Side chain choices for a nanobody against a Burkholderiaceae DUF6881 protein

The surface this nanobody covers on the DUF6881 domain-containing protein from Burkholderiaceae is largely nonpolar. It combines a helical stretch near the C terminus, rich in methionine, alanine and leucine, with a neighboring patch of strands and loops that presents valine and aromatic side chains. A few charged residues lie among them.

Target sequence: MIYVCVRWIHAIPSEPVFIYSEIDPDNFELRKVEVCADGRMGLSDGANSDGETMLSTEPLPSLQEIATDPQFVPVEITQEEFEMMWPAALLMRRA

Starting nanobody: EVQLLESGGGEVQPGGSLRLSCAASGFTSDMTIDSWYRQAPGKQREWVSTITSGGDTGYAESVKGRFTISRDNAKNTLYLQMSSLRAEDTAVYYCAKINFIEEGGDLEIDFYWGQGTLVTVKP

Structure prediction before any mutation:
Amino acid sequence: MIYVCVRWIHAIPSEPVFIYSEIDPDNFELRKVEVCADGRMGLSDGANSDGETMLSTEPLPSLQEIATDPQFVPVEITQEEFEMMWPAALLMRRA
Amino acid sequence: EVQLLESGGGEVQPGGSLRLSCAASGFTSDMTIDSWYRQAPGKQREWVSTITSGGDTGYAESVKGRFTISRDNAKNTLYLQMSSLRAEDTAVYYCAKINFIEEGGDLEIDFYWGQGTLVTVKP
Repeated sequence: MIYVCVRWIHAIPSEPVFIYSEIDPDNFELRKVEVCADGRMGLSDGANSDGETMLSTEPLPSLQEIATDPQFVPVEITQEEFEMMWPAALLMRRA
Repeated sequence: EVQLLESGGGEVQPGGSLRLSCAASGFTSDMTIDSWYRQAPGKQREWVSTITSGGDTGYAESVKGRFTISRDNAKNTLYLQMSSLRAEDTAVYYCAKINFIEEGGDLEIDFYWGQGTLVTVKP
């Protein structure tokens, strides 16, 4: 398992600025948390309510490939940092 | 710099109660996510409870109905009221804070941990 945070540099208020992902050894996304500039969060573990945040259906590219686009700043994070985000996203999300 | 300091731990008999406090010093934003975690000997740290800046709360299944998270914004203090304590609640309890800081249209997310307070429930 690896855990990543991708900072997405843009000026679109409805799109996330931080994307937290739990990624399996085959590069598939297992859990995701998206954070918008206003602090609004979305999450998915494959069972979404209302479809704002969705897991990738394809293997994710490597961090090096992601970083070739200057809009994205990927960084590997710890499992502990991801697990702090997950309960928060659950509570901030309307059920 | 934000510093978090837990207090209120100690020894208690089964069925007893304790209230943990987490005092925050330094800068605290208007948008935070405050949590309690715990770590029992030989186990990984586990999530216990979370309260959002808007007052929404969530609890791990193992503590629902026994623990209550609350916050006093005027004192910058997070609380965990623990009741009906059991031996399996013995752990070091940590508070954690996520600050969401908006500066000039950019969002920053900072993570802080306290040093922990020990709760021992006698067998």

Numbering runs sequentially along each chain and does not follow an antibody scheme. In the starting model, the binder's framework and CDR2 lie against the target from E80 to M92, while CDR1 reaches target G39, A88 and M92. CDR3 spans from the helical M84 and M85 of the target to its strand residues V17, F18, V35 and M41.

Each step makes a substitution in the current lead, meaning the best design so far, and is judged against it. All structures and outcomes here come from prediction, and none is a laboratory measurement.

Step 1, N99Q in CDR3, is about level with the current lead by the score. Neither the asparagine nor the glutamine keeps a steady contact with the target, so lengthening the amide side chain by a methylene has little to act on. The binder keeps N99.

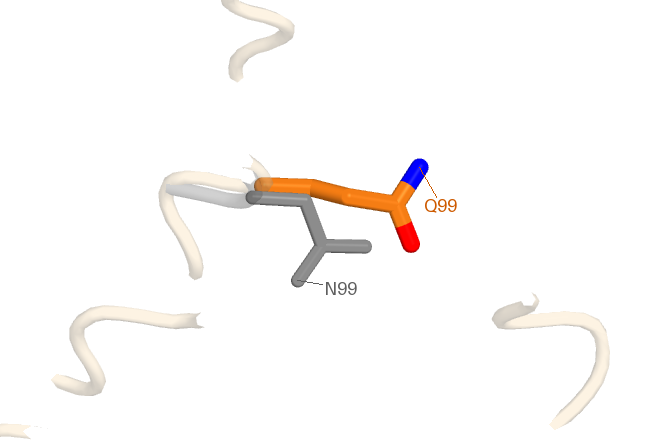
Close-up of N99Q, with the old side chain in gray and the new one in orange; target residues, blue in these views, are too distant to be drawn here. In every panel, a dashed line is a polar contact in that particular model; the discussion ignores those that don't recur across predictions.

Step 2 is G58D in CDR2, and predicted binding is essentially unchanged. The glycine only grazes target L91, whereas the aspartate rests against it and forms a salt bridge with target R94. Binder D106 also gains a salt bridge to target R7. Exposed ion pairs often repay little more than the cost of shedding their water, which may be why these bring no advantage. The substitution is not carried forward from this step.

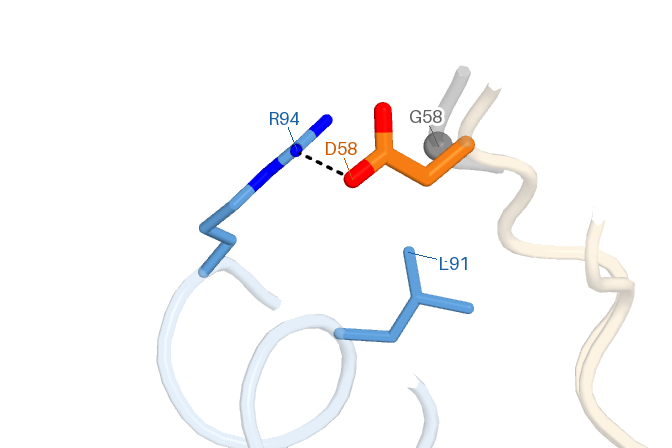
G58D beside target L91 and R94.

Step 3, I98Y in CDR3, is predicted to destabilize the complex. The isoleucine sits against target M84, but the tyrosine variant cannot be placed with confidence, so it has no reliable contacts to read. A reasonable inference is that a long, rigid ring does not fit where a compact aliphatic group meets the helix.

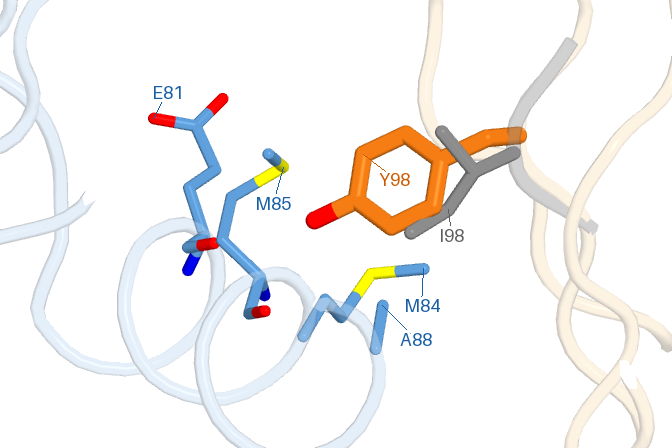
I98Y laid onto the earlier design's pose, with target E81, M84, M85 and A88.

In step 4, G58R in CDR2 is disfavored by the calculation. The glycine's light touch on target L91 gives way to a model with no dependable binding arrangement. Arginine is long and positive, and aspartate at this position could reach target R94, so crowding and charge repulsion are both plausible, though unproven.

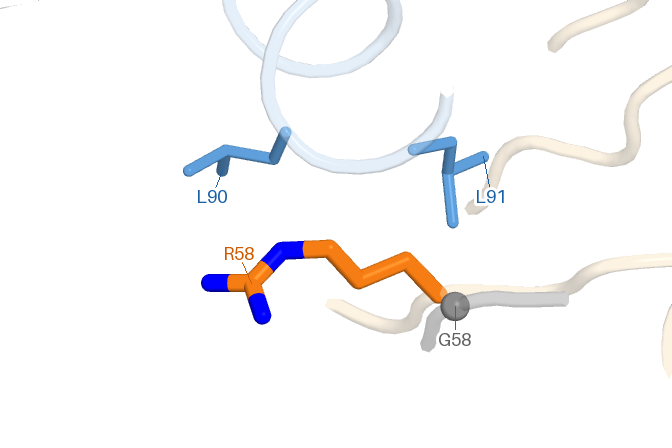
G58R with target L90 and L91.

Step 5 makes I109V in CDR3, which leaves the predicted stability about where it was. Isoleucine contacts target F18 and V35 on the strands, and valine retains only F18. The position seems to tolerate losing a carbon while it stays branched and nonpolar. With nothing gained, I109 remains.

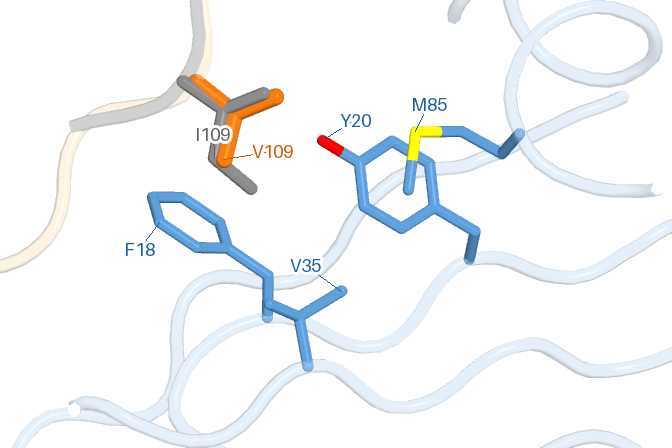
I109V among target F18, Y20, V35 and M85.

Step 6, F111R in CDR3, is predicted to diminish binding. The phenylalanine lies against target M84 and M85, whose flexible, sulfur-containing side chains are good partners for an aromatic ring. With arginine, the model cannot settle on a docking position. The likely problem is a strongly hydrated charge placed on a greasy part of the helix.

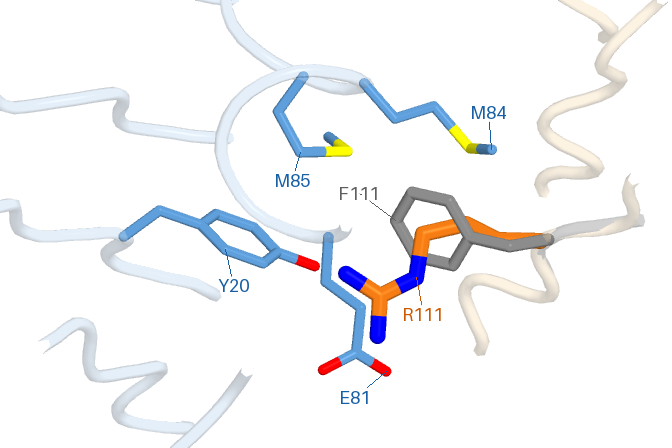
F111R with target Y20, E81, M84 and M85.

Step 7 introduces I33V in CDR1, and the variant is superior by the score. Isoleucine touches target A88 and M92, while valine in this model touches only A88. Elsewhere, binder F111 gains contact with target Y20. The shorter side chain may let the nanobody seat more comfortably on the helix, which would explain how trimming CDR1 affects CDR3. The I33V variant becomes the current lead.

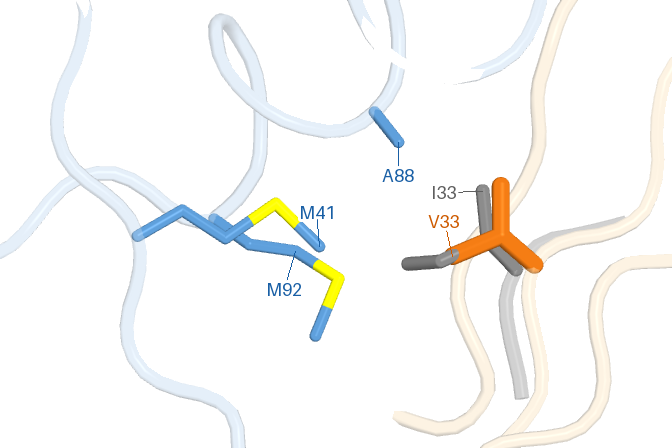
I33V near target M41, A88 and M92.

Step 8, L107V in CDR3, is strongly disfavored by the calculation. Leucine spreads across target V17, F18 and A37. Valine holds on to A37 alone, and binder F111 loses its contact with target Y20. Both side chains are hydrophobic, but valine is shorter and branches next to the backbone, so it apparently cannot reach the strand residues.

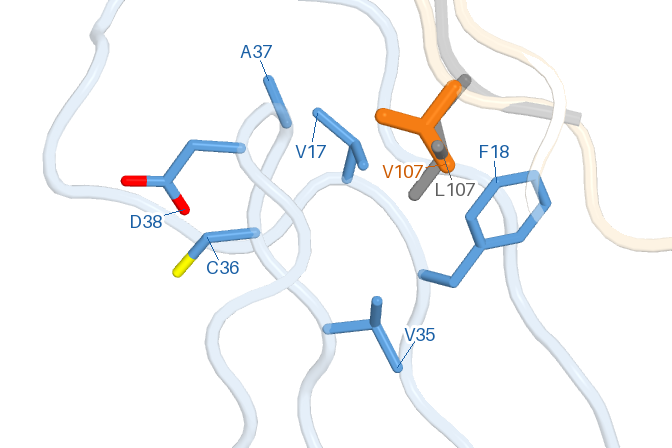
L107V with target V17, F18, V35 and A37 among the surrounding residues.

Step 9 tries I98Y on the lead carrying V33, and the result is far inferior by the score. Once more, isoleucine's contact with target M84 is exchanged for a complex whose geometry is uncertain. Shortening binder residue 33 does not appear to have made room for a ring at 98.

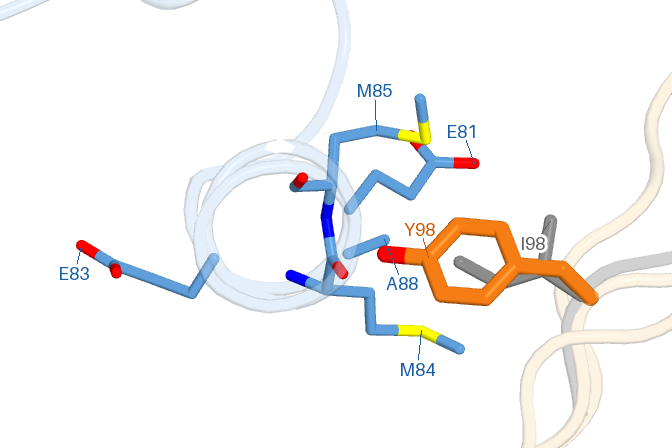
I98Y superimposed on the earlier design's pose, with target E81, E83, M84, M85 and A88.

Step 10, I98V, is predicted to diminish binding. Valine still meets target M84, as isoleucine does, and binder D106 picks up a salt bridge with target R7, so the contacts alone do not explain the decline. Perhaps valine fills the space against the helix less completely. Taken with the tyrosine results, this suggests a narrow size preference, and I98 stays.

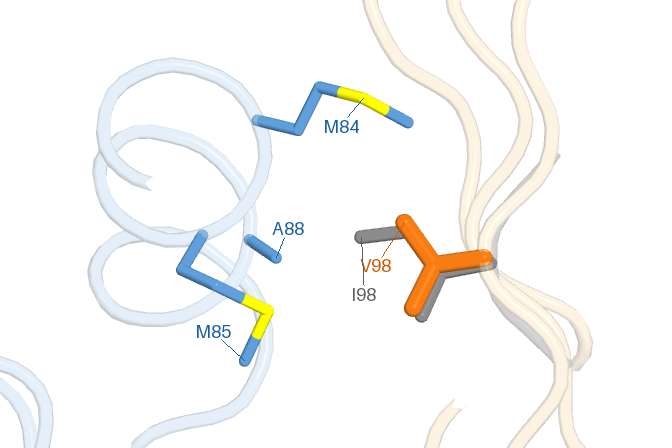
I98V facing target M84, M85 and A88.

In step 11, I109D in CDR3 is predicted to destabilize the complex severely. In the current lead, the isoleucine nestles among target F18, Y20 and V35, while the aspartate variant yields no trustworthy placement. Since valine was tolerated here, the probable cause is the cost of burying a carboxylate among aromatic and aliphatic groups, more than the reduction in size.

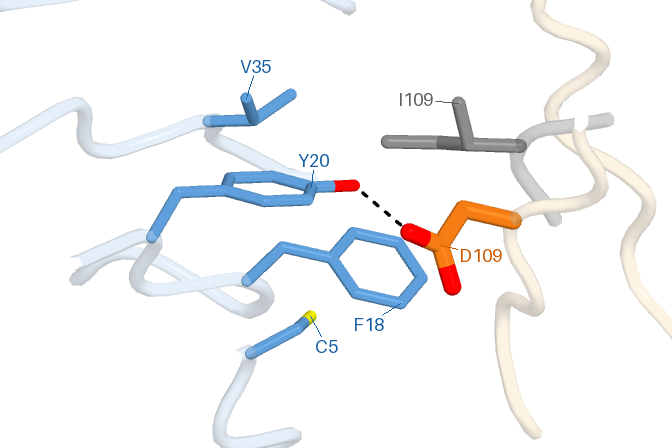
I109D with target C5, F18, Y20 and V35.

Step 12 is T28I in CDR1, and the calculation shows no real preference. Neither threonine nor isoleucine engages the target consistently, so the added hydrophobic surface has no partner to cover. The current lead keeps T28.

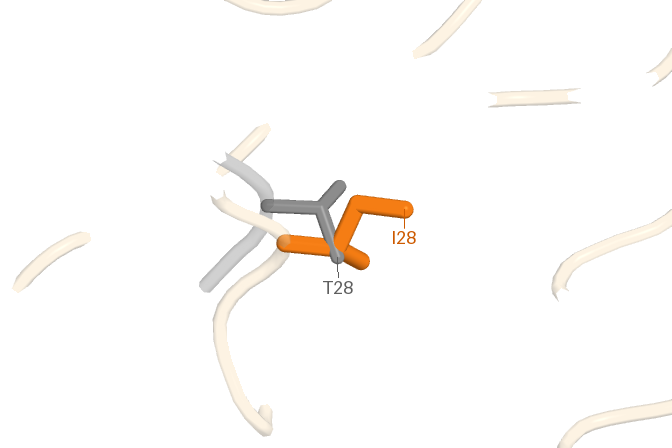
T28I, with no target residue near enough to draw.

Step 13, F100L in CDR3, is predicted to boost binding. Phenylalanine presses on target M41, whereas leucine only brushes target V35, G39 and M41. Binder M31 gains contact with target D38, and binder E108 loses a salt bridge to target R7. These changes do not clearly account for the improvement, although a smaller, more adaptable side chain might let the neighboring loops settle better. The current lead is now I33V+F100L.

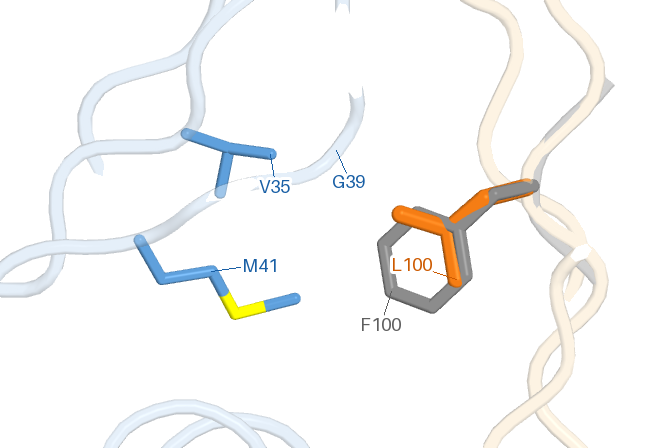
F100L beside target V35, G39 and M41.

Step 14 applies G58D to this lead, and it is favored by the calculation. As before, aspartate makes proper contact with target L91, which glycine scarcely reaches. This time there is no salt bridge to target R94, and binder Y37 loses a hydrogen bond to the backbone of target E83. Covering L91 may help, but that also happened in step 2, so the contacts leave the difference unexplained. The value of a substitution can depend on the rest of the sequence. D58 is carried forward with V33 and L100.

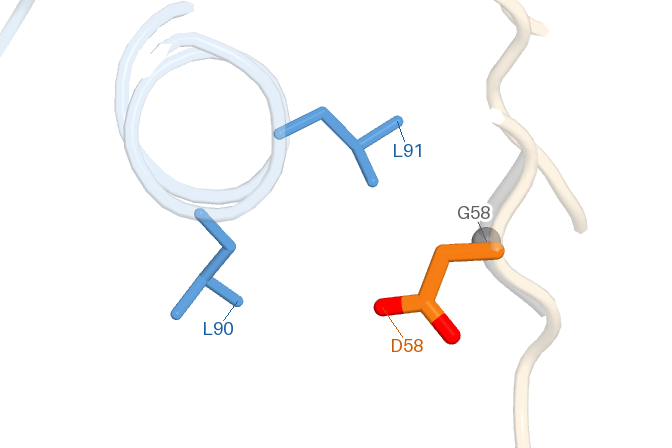
G58D next to target L90 and L91.

Step 15, L107Y in CDR3, is predicted to diminish binding sharply. Tyrosine touches target V17, F18 and A37, just as leucine does, but other contacts shift. Binder I98 gains target M85 and binder F111 gains target E81, while binder M31 loses target M92 and binder L100 loses the contact it makes with target M41 in the current lead. The bulky ring may be accommodated only by displacing the rest of the interface. L107 is retained.

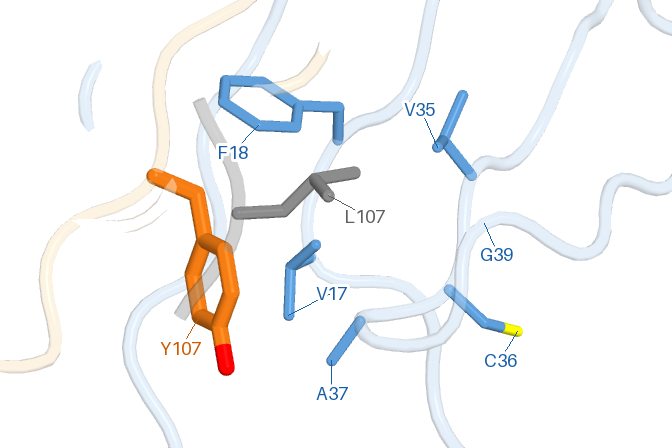
L107Y with target V17, F18, V35, C36, A37 and G39.

Step 16 makes I98V in the current lead, and it is inferior by the score. Contact with target M84 persists, and binder F111 adds contacts with target Y20 and E81. As in step 10, the new contacts give no reason for the loss, but the same outcome in two backgrounds supports the idea that valine underfills this site.

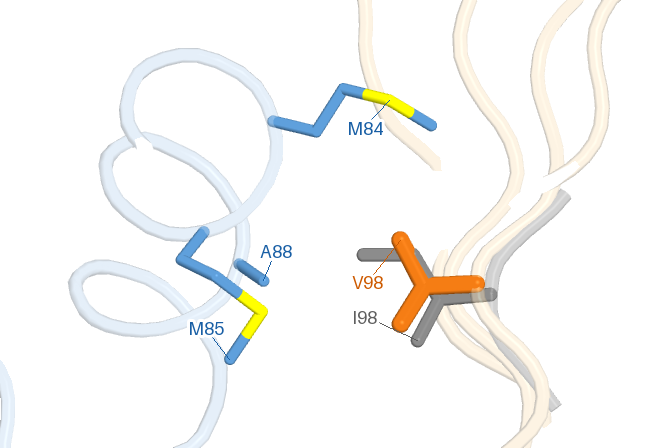
I98V alongside target M84, M85 and A88.

Step 17, T28I in the current lead, makes no appreciable difference to predicted binding. Binder residue 28 again has no lasting contact with the target in either form. The hydrogen bond from binder Y37 to the backbone of target E83 returns without a clear benefit, and the substitution is left out.

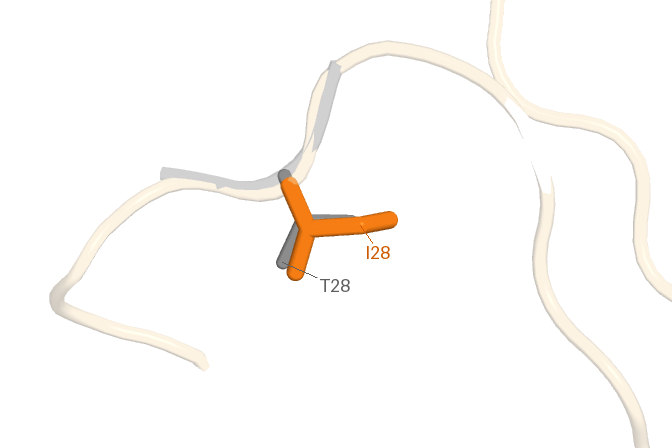
T28I in CDR1, with no target residue within drawing distance.

The best design overall is I33V+F100L+G58D. It is far superior to the starting nanobody by the score, although its interface is predicted with only moderate confidence.

Final nanobody: EVQLLESGGGEVQPGGSLRLSCAASGFTSDMTVDSWYRQAPGKQREWVSTITSGGDTDYAESVKGRFTISRDNAKNTLYLQMSSLRAEDTAVYYCAKINLIEEGGDLEIDFYWGQGTLVTVKP

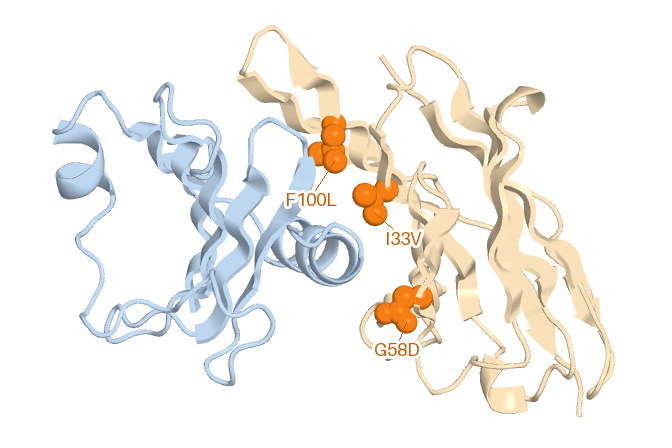
The whole final complex, with the target in pale blue, the binder in pale orange and the side chains changed by I33V, G58D and F100L as orange spheres.

For this target, the predictions favor a nonpolar CDR3 of closely matched shape that bridges the strands and the helix. On the strand side, binder 107 does best as leucine against target V17, F18 and A37, with valine apparently too short and tyrosine too bulky. Binder 109 suits a branched aliphatic residue, isoleucine or valine, against target F18 and its neighbors. On the helix side, isoleucine is preferred over both valine and tyrosine at binder 98 against target M84, and phenylalanine over arginine at binder 111 against target M84 and M85.

Around that core, the calculation favors modest side chains: valine at binder 33 against target A88, leucine at binder 100 near target M41 and, with those in place, aspartate at binder 58 against target L91. Binder M31, W47, T50, T52, E102 and W113 also contact the target in the final model, but their preferences are untested. The predictions argue against aspartate at binder 109, arginine at 58 or 111, and resizing 98 or 107, while the changes tried at 28 and 99 offer nothing. Extra contacts and salt bridges are an unreliable guide on this surface, where the modelled preference is for hydrophobic side chains that fit without crowding.